# Mutating an antibody Fv against an NADPH-dependent F420 reductase

The target was an NADPH-dependent F420 reductase from Alphaproteobacteria, possibly a single domain of it.

Target sequence: MQLGTTTSAAEAIAALVSGAFVVKAFNTIFAQHYAGDLKLDGQPLQTFVAADDETARDTVKTLAAEAGFEPVDAGPLSTARQLEPLGFLNIQFGYVLGKGTEIAPRWQFSA

Starting Fv: VH: EVQLQESGPSLVKPSQTLSLTCSVTGDSSTSGLWNWIRKFPGNKLEYMGYITYNGYTNYNPSLKSRISITRDTSKNQYYLQLNSVTTEDTATYYCARFSILDYKHYWGQGTTLTVSS VL: DVLMTQTPLSLPVSLGDQASISCRSSQSLLNILGNNQLEWYLQKPGQSPKLLIYKASNRYSGVPDRFSGSGSGTDFTLKISRVEAEDLGVYYCFQILHFPWTFGAGTKLELK

Here is the predicted structure of the unmutated complex.
């Protein structure tokens, strides 16, 4: 994942990833997306944000939104147990099943 | 460098919908949070909500489902809609760009809107 | 919502005085990156709010060095070392950490 060394948004994301023991986010996003517009088929990429501290969760959601992602509140940090396998499924599709890195999981919520 | 200007009616009747436009000009990025803030008589400021370039919104819960913020990227404009207004919605309305990444904040000039019969 | 308490609400001064305005938040404004998400604004009559200080202590571009911000966590102070006529108006503290973001009630800096 190439974060934090090329843009101010990427630098903010890199700082958040290094603090992952208190926040889980961005684990479902292939690094190649960061070189582009953070969209797939015109839709902003979702990032699933989990943390126990509500303020930390909101900070990451706001940073992600400003950077061009669609943040999705994933609740407490224990949700990382579900986010990590979701990230592995993304890897399975992209690399093992040959779908490439221009993919991302997207959770559809009803309006 | 970025300039914002509010426009819309100065008078709205109770129970109607308040609609305001923010026109953005200058050399601007597609990043940032595009906000609405209002100042009541008596100088109290209230943060209302934001929209991002990609359409992600976040609204002050005190405005419940009355508020809608939308944008038209082809016109470089974003909009405030506040439904079912009362005289308590009389205020000066500001549009503003905030950024928690670069801290370059830009405010419009403000537009005073009165809700009155 | 985070309550932002400013004191005093009215601050009469003579030109050349030192002025000090306090802002207390009901929750810590220190974020996970180690930055206090507290801003100071001045609104002069007939104008929009102008950013003076961001991250509690950083002067915004073009703001004179007679303005200084200090504090951390829940207690913050704005100081003006020598008040000038252009400094008169209403000062607001603003927290940009806990959504919905909230302003203090304002401090009116005015001539005696």
């Amino acid at each position: 994942m190439q974060l934090g060394t090329t843009t101010s948004a990427a630098e903010a994301i890199a700082a958040l990833v290094s603090g992952a023991f208190v926040v889980k986010a961005f684990n479902t996003i292939f690094a190649q997306h960061y070189a582009g517009d953070l969209k797939l088929d015109g839709q902003p990429l979702q990032t699933f944000v989990a943390a126990d501290d509500e303020t930390a969760r909101d900070t990451v959601k706001t940073l992600a939104a400003e950077a061009g992602f669609e943040p999705v509140d994933a609740g407490p940090l224990s949700t990382a147990r579900q986010l990590e396998p979701l990230g592995f499924l993304n890897i399975q599709f992209g690399y093992v099943l040959g779908k490439g890195t221009e993919i991302a999981p997207r959770w559809q919520f009803s309006a | 460098e970025v300039q914002l200007q509010e426009s819309g009616p100065s008078l709205v009747k109770p129970s109607q919908t308040l609609s305001l436009t923010c026109s953005v000009t200058g050399d601007s990025s597609t990043s940032g949070l595009w906000n609405w803030i209002r100042k009541f008589p008596g100088n109290k400021l209230e943060y209302m909500g934001y929209i991002t370039y990609n359409g992600y919104t976040n609204y002050n819960p005190s405005l419940k489902s009355r508020i809608s913020i939308t944008r038209d990227t082809s016109k470089n404009q974003y909009y405030l809609q506040l439904n079912s207004v009362t005289t308590e919605d009389t205020a000066t309305y500001y549009c503003a760009r905030f950024s928690i990444l670069d801290y370059k904040h830009y405010w419009g000039q403000g537009t005073t809107l009165t809700v009155s019969s | 919502d985070v309550l932002m308490t400013q004191t005093p609400l009215s601050l009469p001064v003579s030109l050349g005085d030192q002025a000090s305005i306090s802002c207390r938040s009901s929750q810590s404004l220190l974020n996970i990156l180690g930055n206090n998400q507290l801003e100071w604004y001045l609104q002069k009559p007939g104008q929009s709010p102008k950013l003076l200080i961001y991250k509690a202590s950083n002067r915004y571009s073009g703001v004179p060095d007679r303005f200084s911000g200090s504090g951390s966590g829940t207690d913050f102070t704005l100081k003006i070392s020598r008040v000038e006529a252009e400094d008169l108006g209403v000062y607001y503290c603003f927290q940009i950490l806990h959504f919905p973001w909230t302003f203090g009630a304002g401090t009116k800096l005015e001539l005696k």

The site centred on the target helix running from Thr55 to Ala67, bordered by loop residues Lys39, Pro44 and Gly68 and strand residue Pro71. Numbering is sequential along each chain, including VH and VL. All structures were predicted, and every binding outcome was computed from them rather than measured. Each step was built on, and compared with, the current lead, initially the starting Fv.

## CDR-H2 and the surrounding loops

Step 1, VH T52L, was predicted to be severely damaging. VH Thr52 had rested against target Ala65, whereas the leucine variant could not be placed reliably on the target. A longer side chain may not fit so close to the helix.

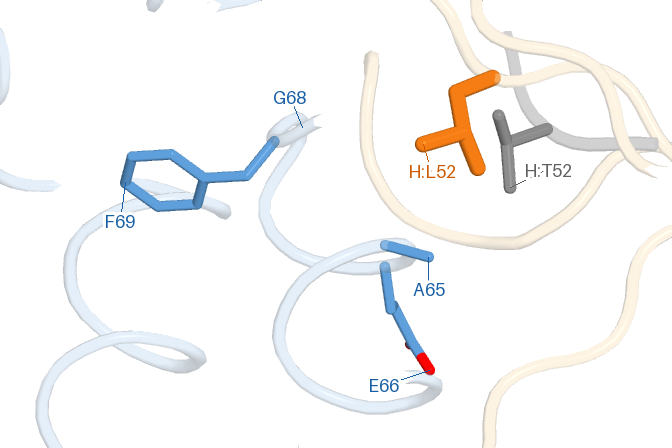
VH T52L near target Ala65, Glu66 and Gly68, with the old side chain gray, the new one orange and target residues blue. Throughout, dashed lines are the polar contacts of just the one model drawn; only those that persist from model to model count as bonds in the text.

In step 2, VH S99T was predicted to be tolerated, with about the same affinity. The serine had hydrogen-bonded to target Glu66, which the threonine only grazed. Possibly in compensation, the backbones of VH Gly32 and Leu101 gained hydrogen bonds to Glu66, and Leu101 reached target Ile13. The mutation was not kept.

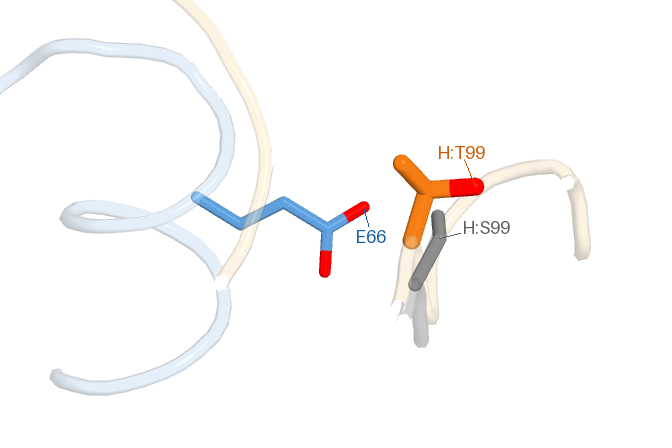
VH S99T beside target Glu66.

With VL L33P in step 3, predicted affinity was lower. The leucine had only brushed target Ala15, and the proline made no lasting contact. CDR-H2 gained some packing, but VL His98 lost its hydrogen bond to target Thr55. Proline restricts the backbone and may have altered how the light chain sat.

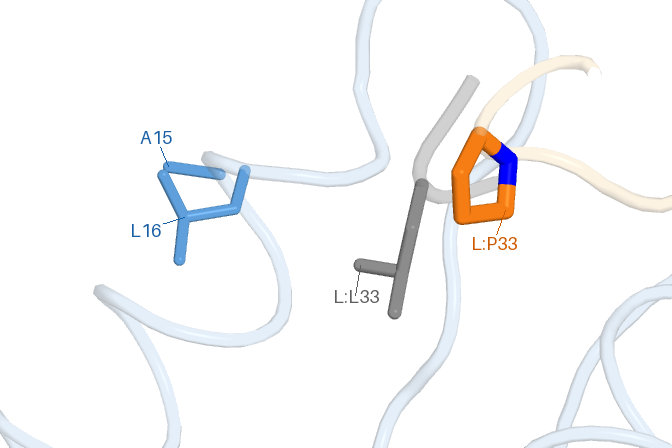
VL L33P near target Ala15 and Leu16.

Step 4 combined VH Y50I + Y56F, and the modelled interaction got much weaker. VH Tyr50 had lightly touched target Thr62, while VH Tyr56 lay against target Ala65 and Pro71. The variant had no dependable binding orientation. The pair removed a ring and both tyrosine hydroxyls, and which loss mattered was unresolved.

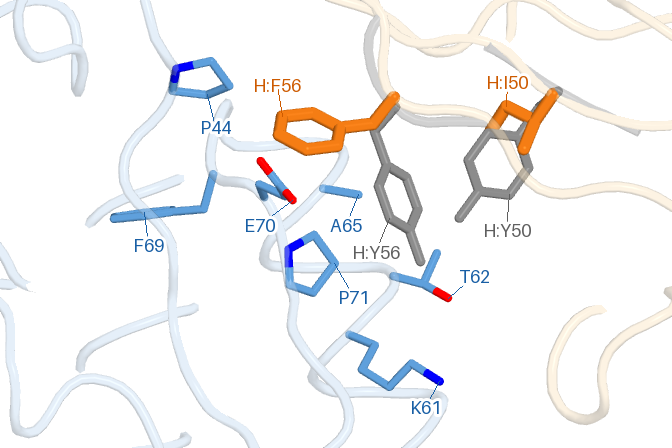
VH Y50I + Y56F, laid onto the earlier design's pose, near target Thr62, Ala65 and Pro71.

## The VH loops around target Glu66

Step 5, VH L101M + D102Y, was predicted to be advantageous. VH Leu101 had packed against target Leu63 and Glu66. The methionine contacted target Ala9, Ile13, Glu66 and Ala67, and its backbone hydrogen-bonded to Glu66. VH Asp102 had made no steady contact, but the tyrosine lay on target Ala9. Elsewhere, VH Gly32 gained a backbone-to-backbone hydrogen bond with Glu66, and VH Tyr50 settled on target Thr62.

A flexible methionine and an aromatic ring plausibly suited the nonpolar surface of this second target helix, although neither mutation was tested alone. Both were carried forward in the current lead.

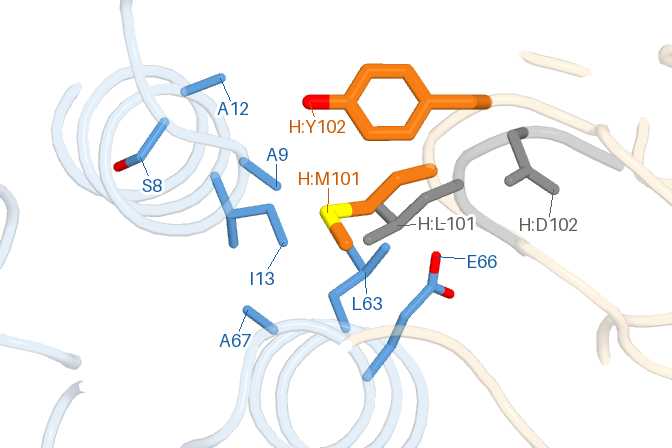
VH L101M + D102Y among target Ala9, Ile13, Leu63, Glu66 and Ala67.

Predicted affinity was far lower after step 6, VH G32D. The glycine backbone had bonded to that of target Glu66, and with aspartate no convincing complex emerged. The new side chain may have crowded this close approach or disfavoured the loop's shape, with repulsion from the glutamate a possible extra cost.

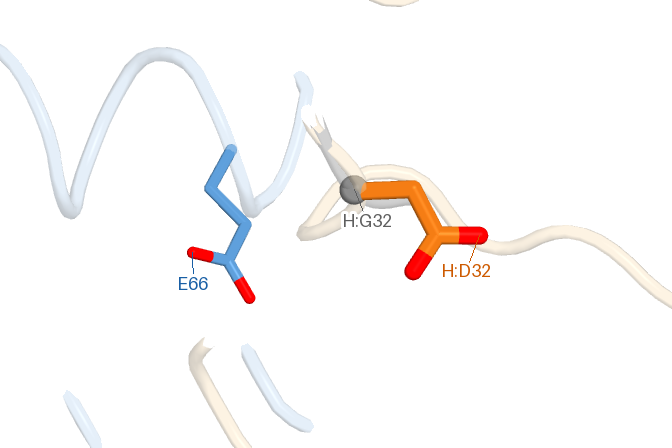
VH G32D, laid onto the earlier design's pose, beside target Glu66.

VH I100T, in step 7, made the modelled interaction weaker. The isoleucine had packed on target Thr62 and Leu63 while its backbone bonded to target Glu66. Threonine kept that bond and added another to Glu66, but lost the packing, and VH Tyr50 also slipped off Thr62. Nonpolar coverage of the helix seemed worth more here than an extra hydrogen bond.

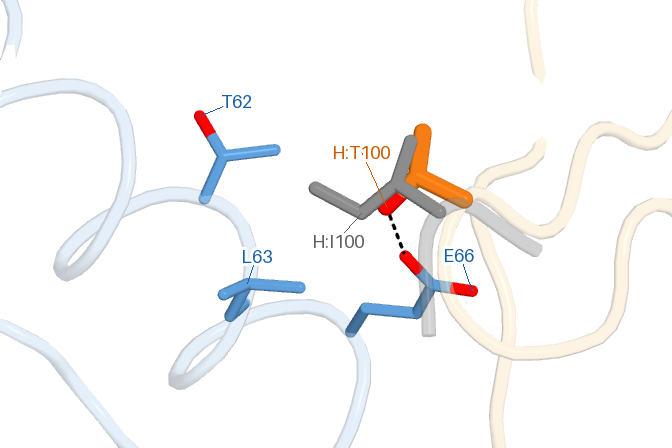
VH I100T against target Thr62, Leu63 and Glu66.

Step 8 paired VH G32L + K104Y and was predicted to be highly damaging. VH Lys104 had no regular target contact, whereas VH Gly32 had supplied the backbone bond to target Glu66. The variant's placement was too uncertain to read new contacts. Step 6 made the glycine the likelier cause, though the tyrosine could not be excluded.

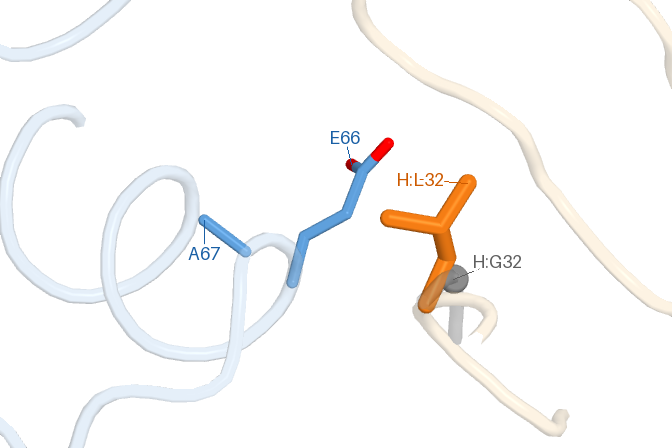
VH G32L, laid onto the earlier design's pose, near target Glu66 and Ala67.

For VH G32K + I100Y in step 9, predicted affinity was much lower. Both original residues had bonded to target Glu66 through their backbones, and the isoleucine had also covered target Thr62 and Leu63. No trustworthy arrangement was found with the larger pair. Any attraction between lysine and glutamate was apparently not enough to offset the changes.

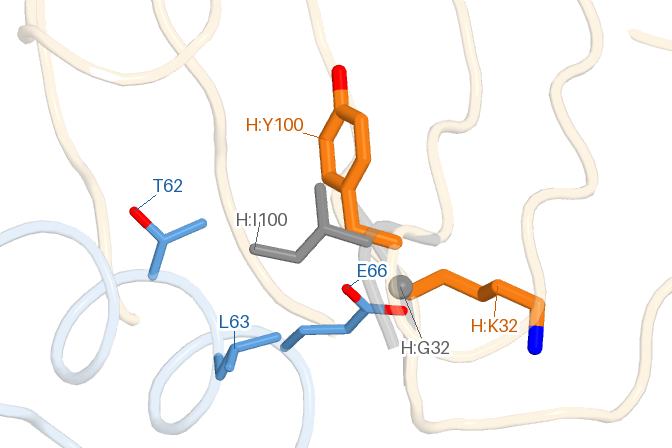
VH G32K + I100Y near target Thr62, Leu63 and Glu66.

In step 10, VH G32S + Y56H, the modelled interaction got weaker. The serine lacked the glycine's backbone bond and only skimmed target Glu66. The histidine just reached target Pro71, where tyrosine had covered both it and Ala65. VH Tyr50 traded packing for a hydrogen bond to target Thr62, VH Leu33 came off Glu66, and VH Asn54 lost its bond to target Lys39. Either mutation could have loosened this side of the interface.

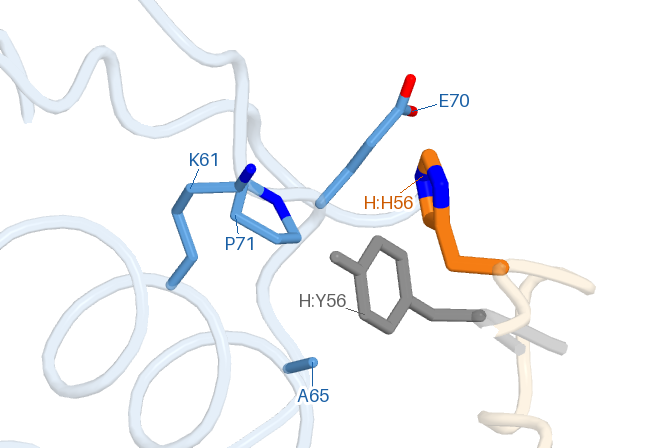
VH Y56H near target Ala65, Glu70 and Pro71.

## CDR-L1 and the CDR3 loops

Predicted affinity was higher with VL I32F in step 11. The isoleucine had packed only on target Ala56. Phenylalanine kept that contact and spread across target Ala20, Val22, Thr59 and Val60, so its broad ring probably filled a largely hydrophobic patch between loop and helix. Meanwhile VH Met101 gained target Ala12 and let go of Ala9, Glu66 and Ala67 as packing partners. VL Phe32 joined the current lead.

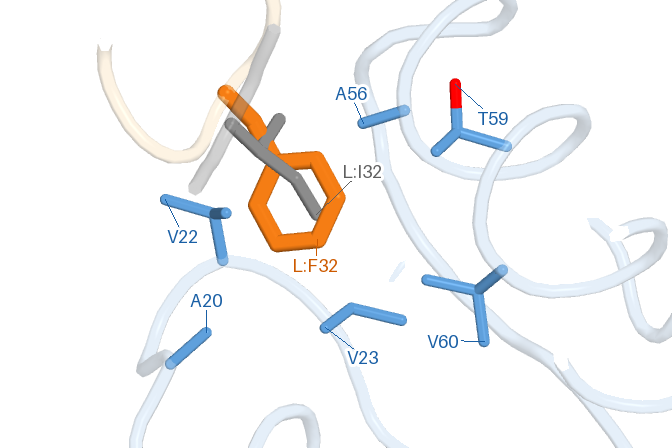
VL I32F among target Ala20, Val22, Ala56, Thr59 and Val60.

Step 12, VH G32L + I100V, made the modelled interaction far weaker. The Fv shifted on the target, and the leucine scarcely met target Glu66, to which glycine had bonded. Valine kept the backbone bond at position 100 and packed on target Thr62 and Glu66, but no longer on Leu63. VH Met101 moved from target Ala12 and Leu63 back to its earlier partners. Added bulk at position 32 may have displaced the loops, though the shorter valine could have contributed.

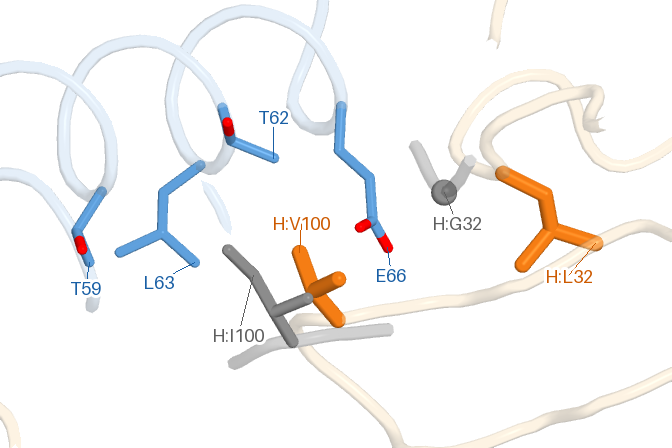
VH G32L + I100V near target Thr62, Leu63 and Glu66.

The mutation in step 13, VL Q37L, was predicted to be damaging. Neither glutamine nor leucine made a steady target contact. VH Met101 exchanged target Ala12 for Ala9 and Glu66, and VH Leu33 gained target Thr62. These changes did not clearly explain the result, which may have reflected a role for the glutamine in supporting nearby loops.

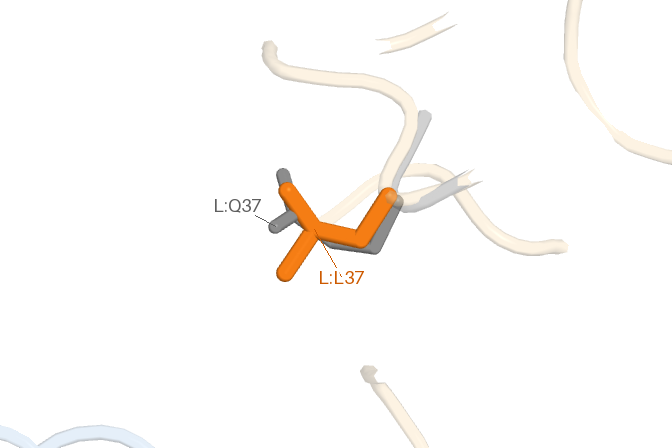
VL Q37L, with no target residue close enough to be drawn.

Step 14 tested VL L30Y + Q37L, and predicted affinity was lower. Neither position engaged the target before or after, and VH Asn54 even gained packing on target Lys39 and Gly68. The contacts left the decline unexplained, but Q37L had already been unfavourable alone, and the tyrosine did not rescue it.

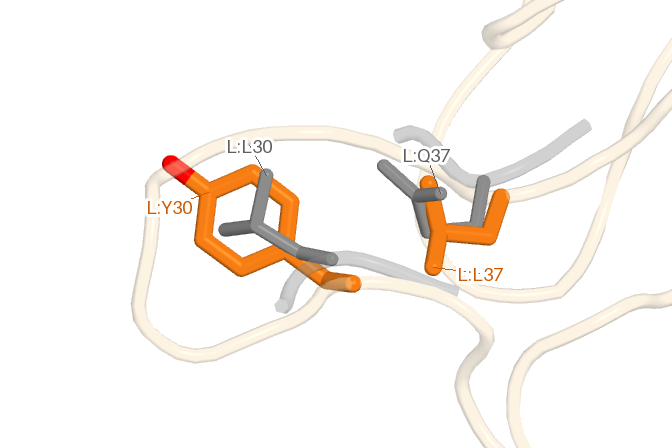
VL L30Y + Q37L, with no target residue near enough to be drawn.

With VH I100V + VL L97Q in step 15, the modelled interaction got weaker. Valine retained the backbone bond to target Glu66 but gave up the isoleucine's packing on target Thr62 and Leu63. The glutamine rested on target Thr55 as leucine had. VL His98 gained a hydrogen bond to Thr55, while VH Met101 lost target Ala12. The reduced packing echoed step 7, although the valine's effect was not isolated.

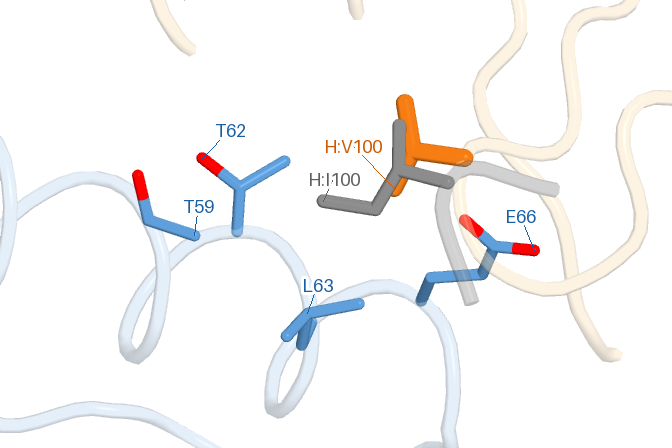
VH I100V facing target Thr62, Leu63 and Glu66.

## CDR-H2 and the loops flanking the helix

Step 16, VH N54K + S99A, was predicted to be strongly damaging. VH Asn54 had hydrogen-bonded to target Lys39 and the Gly68 backbone while packing on Pro44. Lysine still touched these residues but bonded instead to the backbone of target Asp37, and may have been repelled by Lys39. Alanine lacked the serine's hydroxyl for bonding to target Glu66. VH Ile100 also lost target Thr62 and Leu63, and VH Met101 lost Leu63. Since losing the serine's bond had been tolerated in step 2, that loss alone might not explain the drop.

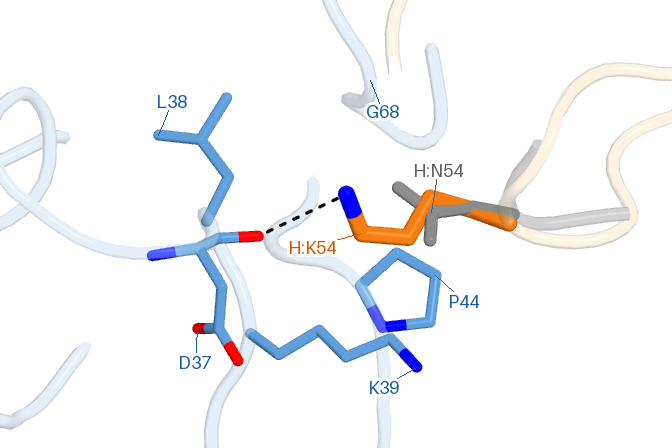
VH N54K near target Asp37, Lys39, Pro44 and Gly68.

After VH Y53F + VL F32L in step 17, predicted affinity was lower. VH Tyr53 had only glanced off target Lys39, and its replacement made no steady contact. The VL leucine held target Val22, Ala56 and Thr59 and added Val23, but lost Ala20 and Val60. VH Met101 traded target Ala12 and Leu63 for Glu66 and Ala67, and VL His98 bonded to target Thr55. Read alongside step 11, this suggested that the patch preferred a ring, although Y53F may have shared the cost.

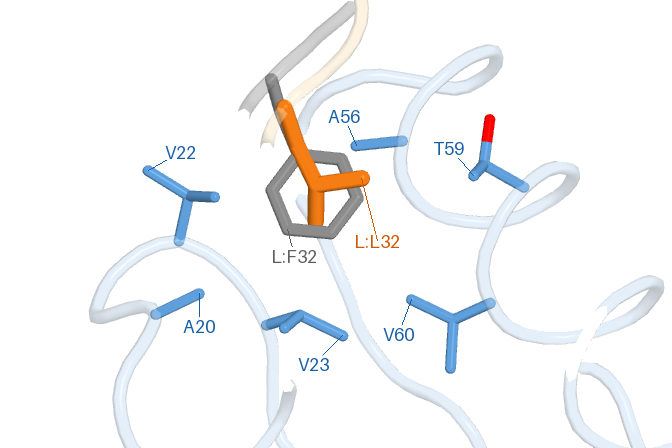
VL F32L among target Ala20, Val22, Val23, Ala56, Thr59 and Val60.

In step 18, VH L33Y + VL L33V made the modelled interaction much weaker. VH Leu33 had packed on target Glu66 and VL Leu33 on target Leu16, and the variant could not be positioned with confidence. Tyrosine may have been too bulky, valine too short, or both.

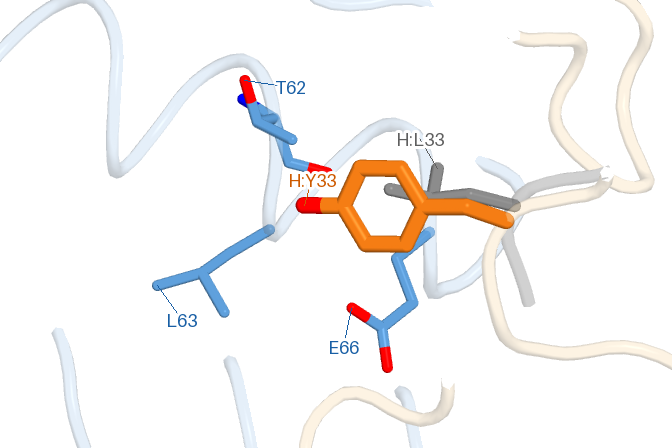
VH L33Y, laid onto the earlier design's pose, near target Thr62, Leu63 and Glu66.

## The whole interface

The best design was the lead from step 11, carrying VH L101M + D102Y + VL I32F. Its predicted affinity was far higher than that of the starting Fv, with moderate confidence in the modelled interface.

Final Fv: VH: EVQLQESGPSLVKPSQTLSLTCSVTGDSSTSGLWNWIRKFPGNKLEYMGYITYNGYTNYNPSLKSRISITRDTSKNQYYLQLNSVTTEDTATYYCARFSIMYYKHYWGQGTTLTVSS VL: DVLMTQTPLSLPVSLGDQASISCRSSQSLLNFLGNNQLEWYLQKPGQSPKLLIYKASNRYSGVPDRFSGSGSGTDFTLKISRVEAEDLGVYYCFQILHFPWTFGAGTKLELK

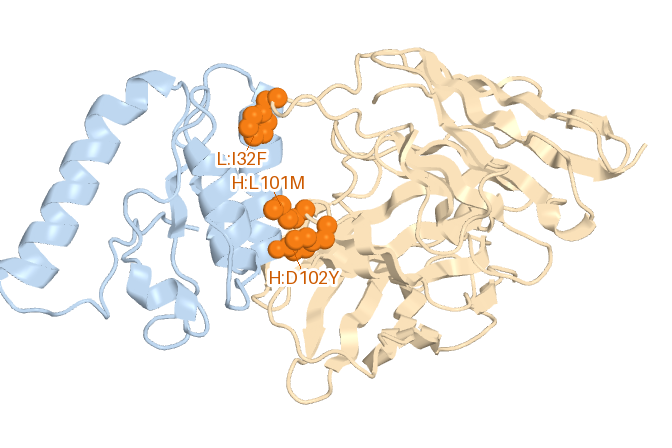
The final complex, with the target pale blue, the Fv pale orange and side chains that differ from the start shown as orange spheres.

The predictions favoured a close approach to target Glu66, with hydrogen bonds from VH Ser99 and the backbones of VH Gly32, Ile100 and Met101. Around this polar centre they favoured nonpolar packing: isoleucine at VH 100 on target Thr62 and Leu63, methionine at VH 101 on Ala12, Ile13, Leu16 and Leu63, tyrosine at VH 102 on Ala9, and phenylalanine at VL 32 across the patch around Val22 and Val60. In CDR-H2, the preferred designs kept a small threonine at 52, a hydrogen-bonding asparagine at 54 and tyrosines at 50 and 56, though only Thr52 was tested alone.

The predictions argued above all against replacing VH Gly32, as every variant that did so fared worse. They also disfavoured leucine at VH 52, shorter or more polar residues at VH 100, proline at VL 33, and leucine at VL 37, even though that position made no steady contact with the target.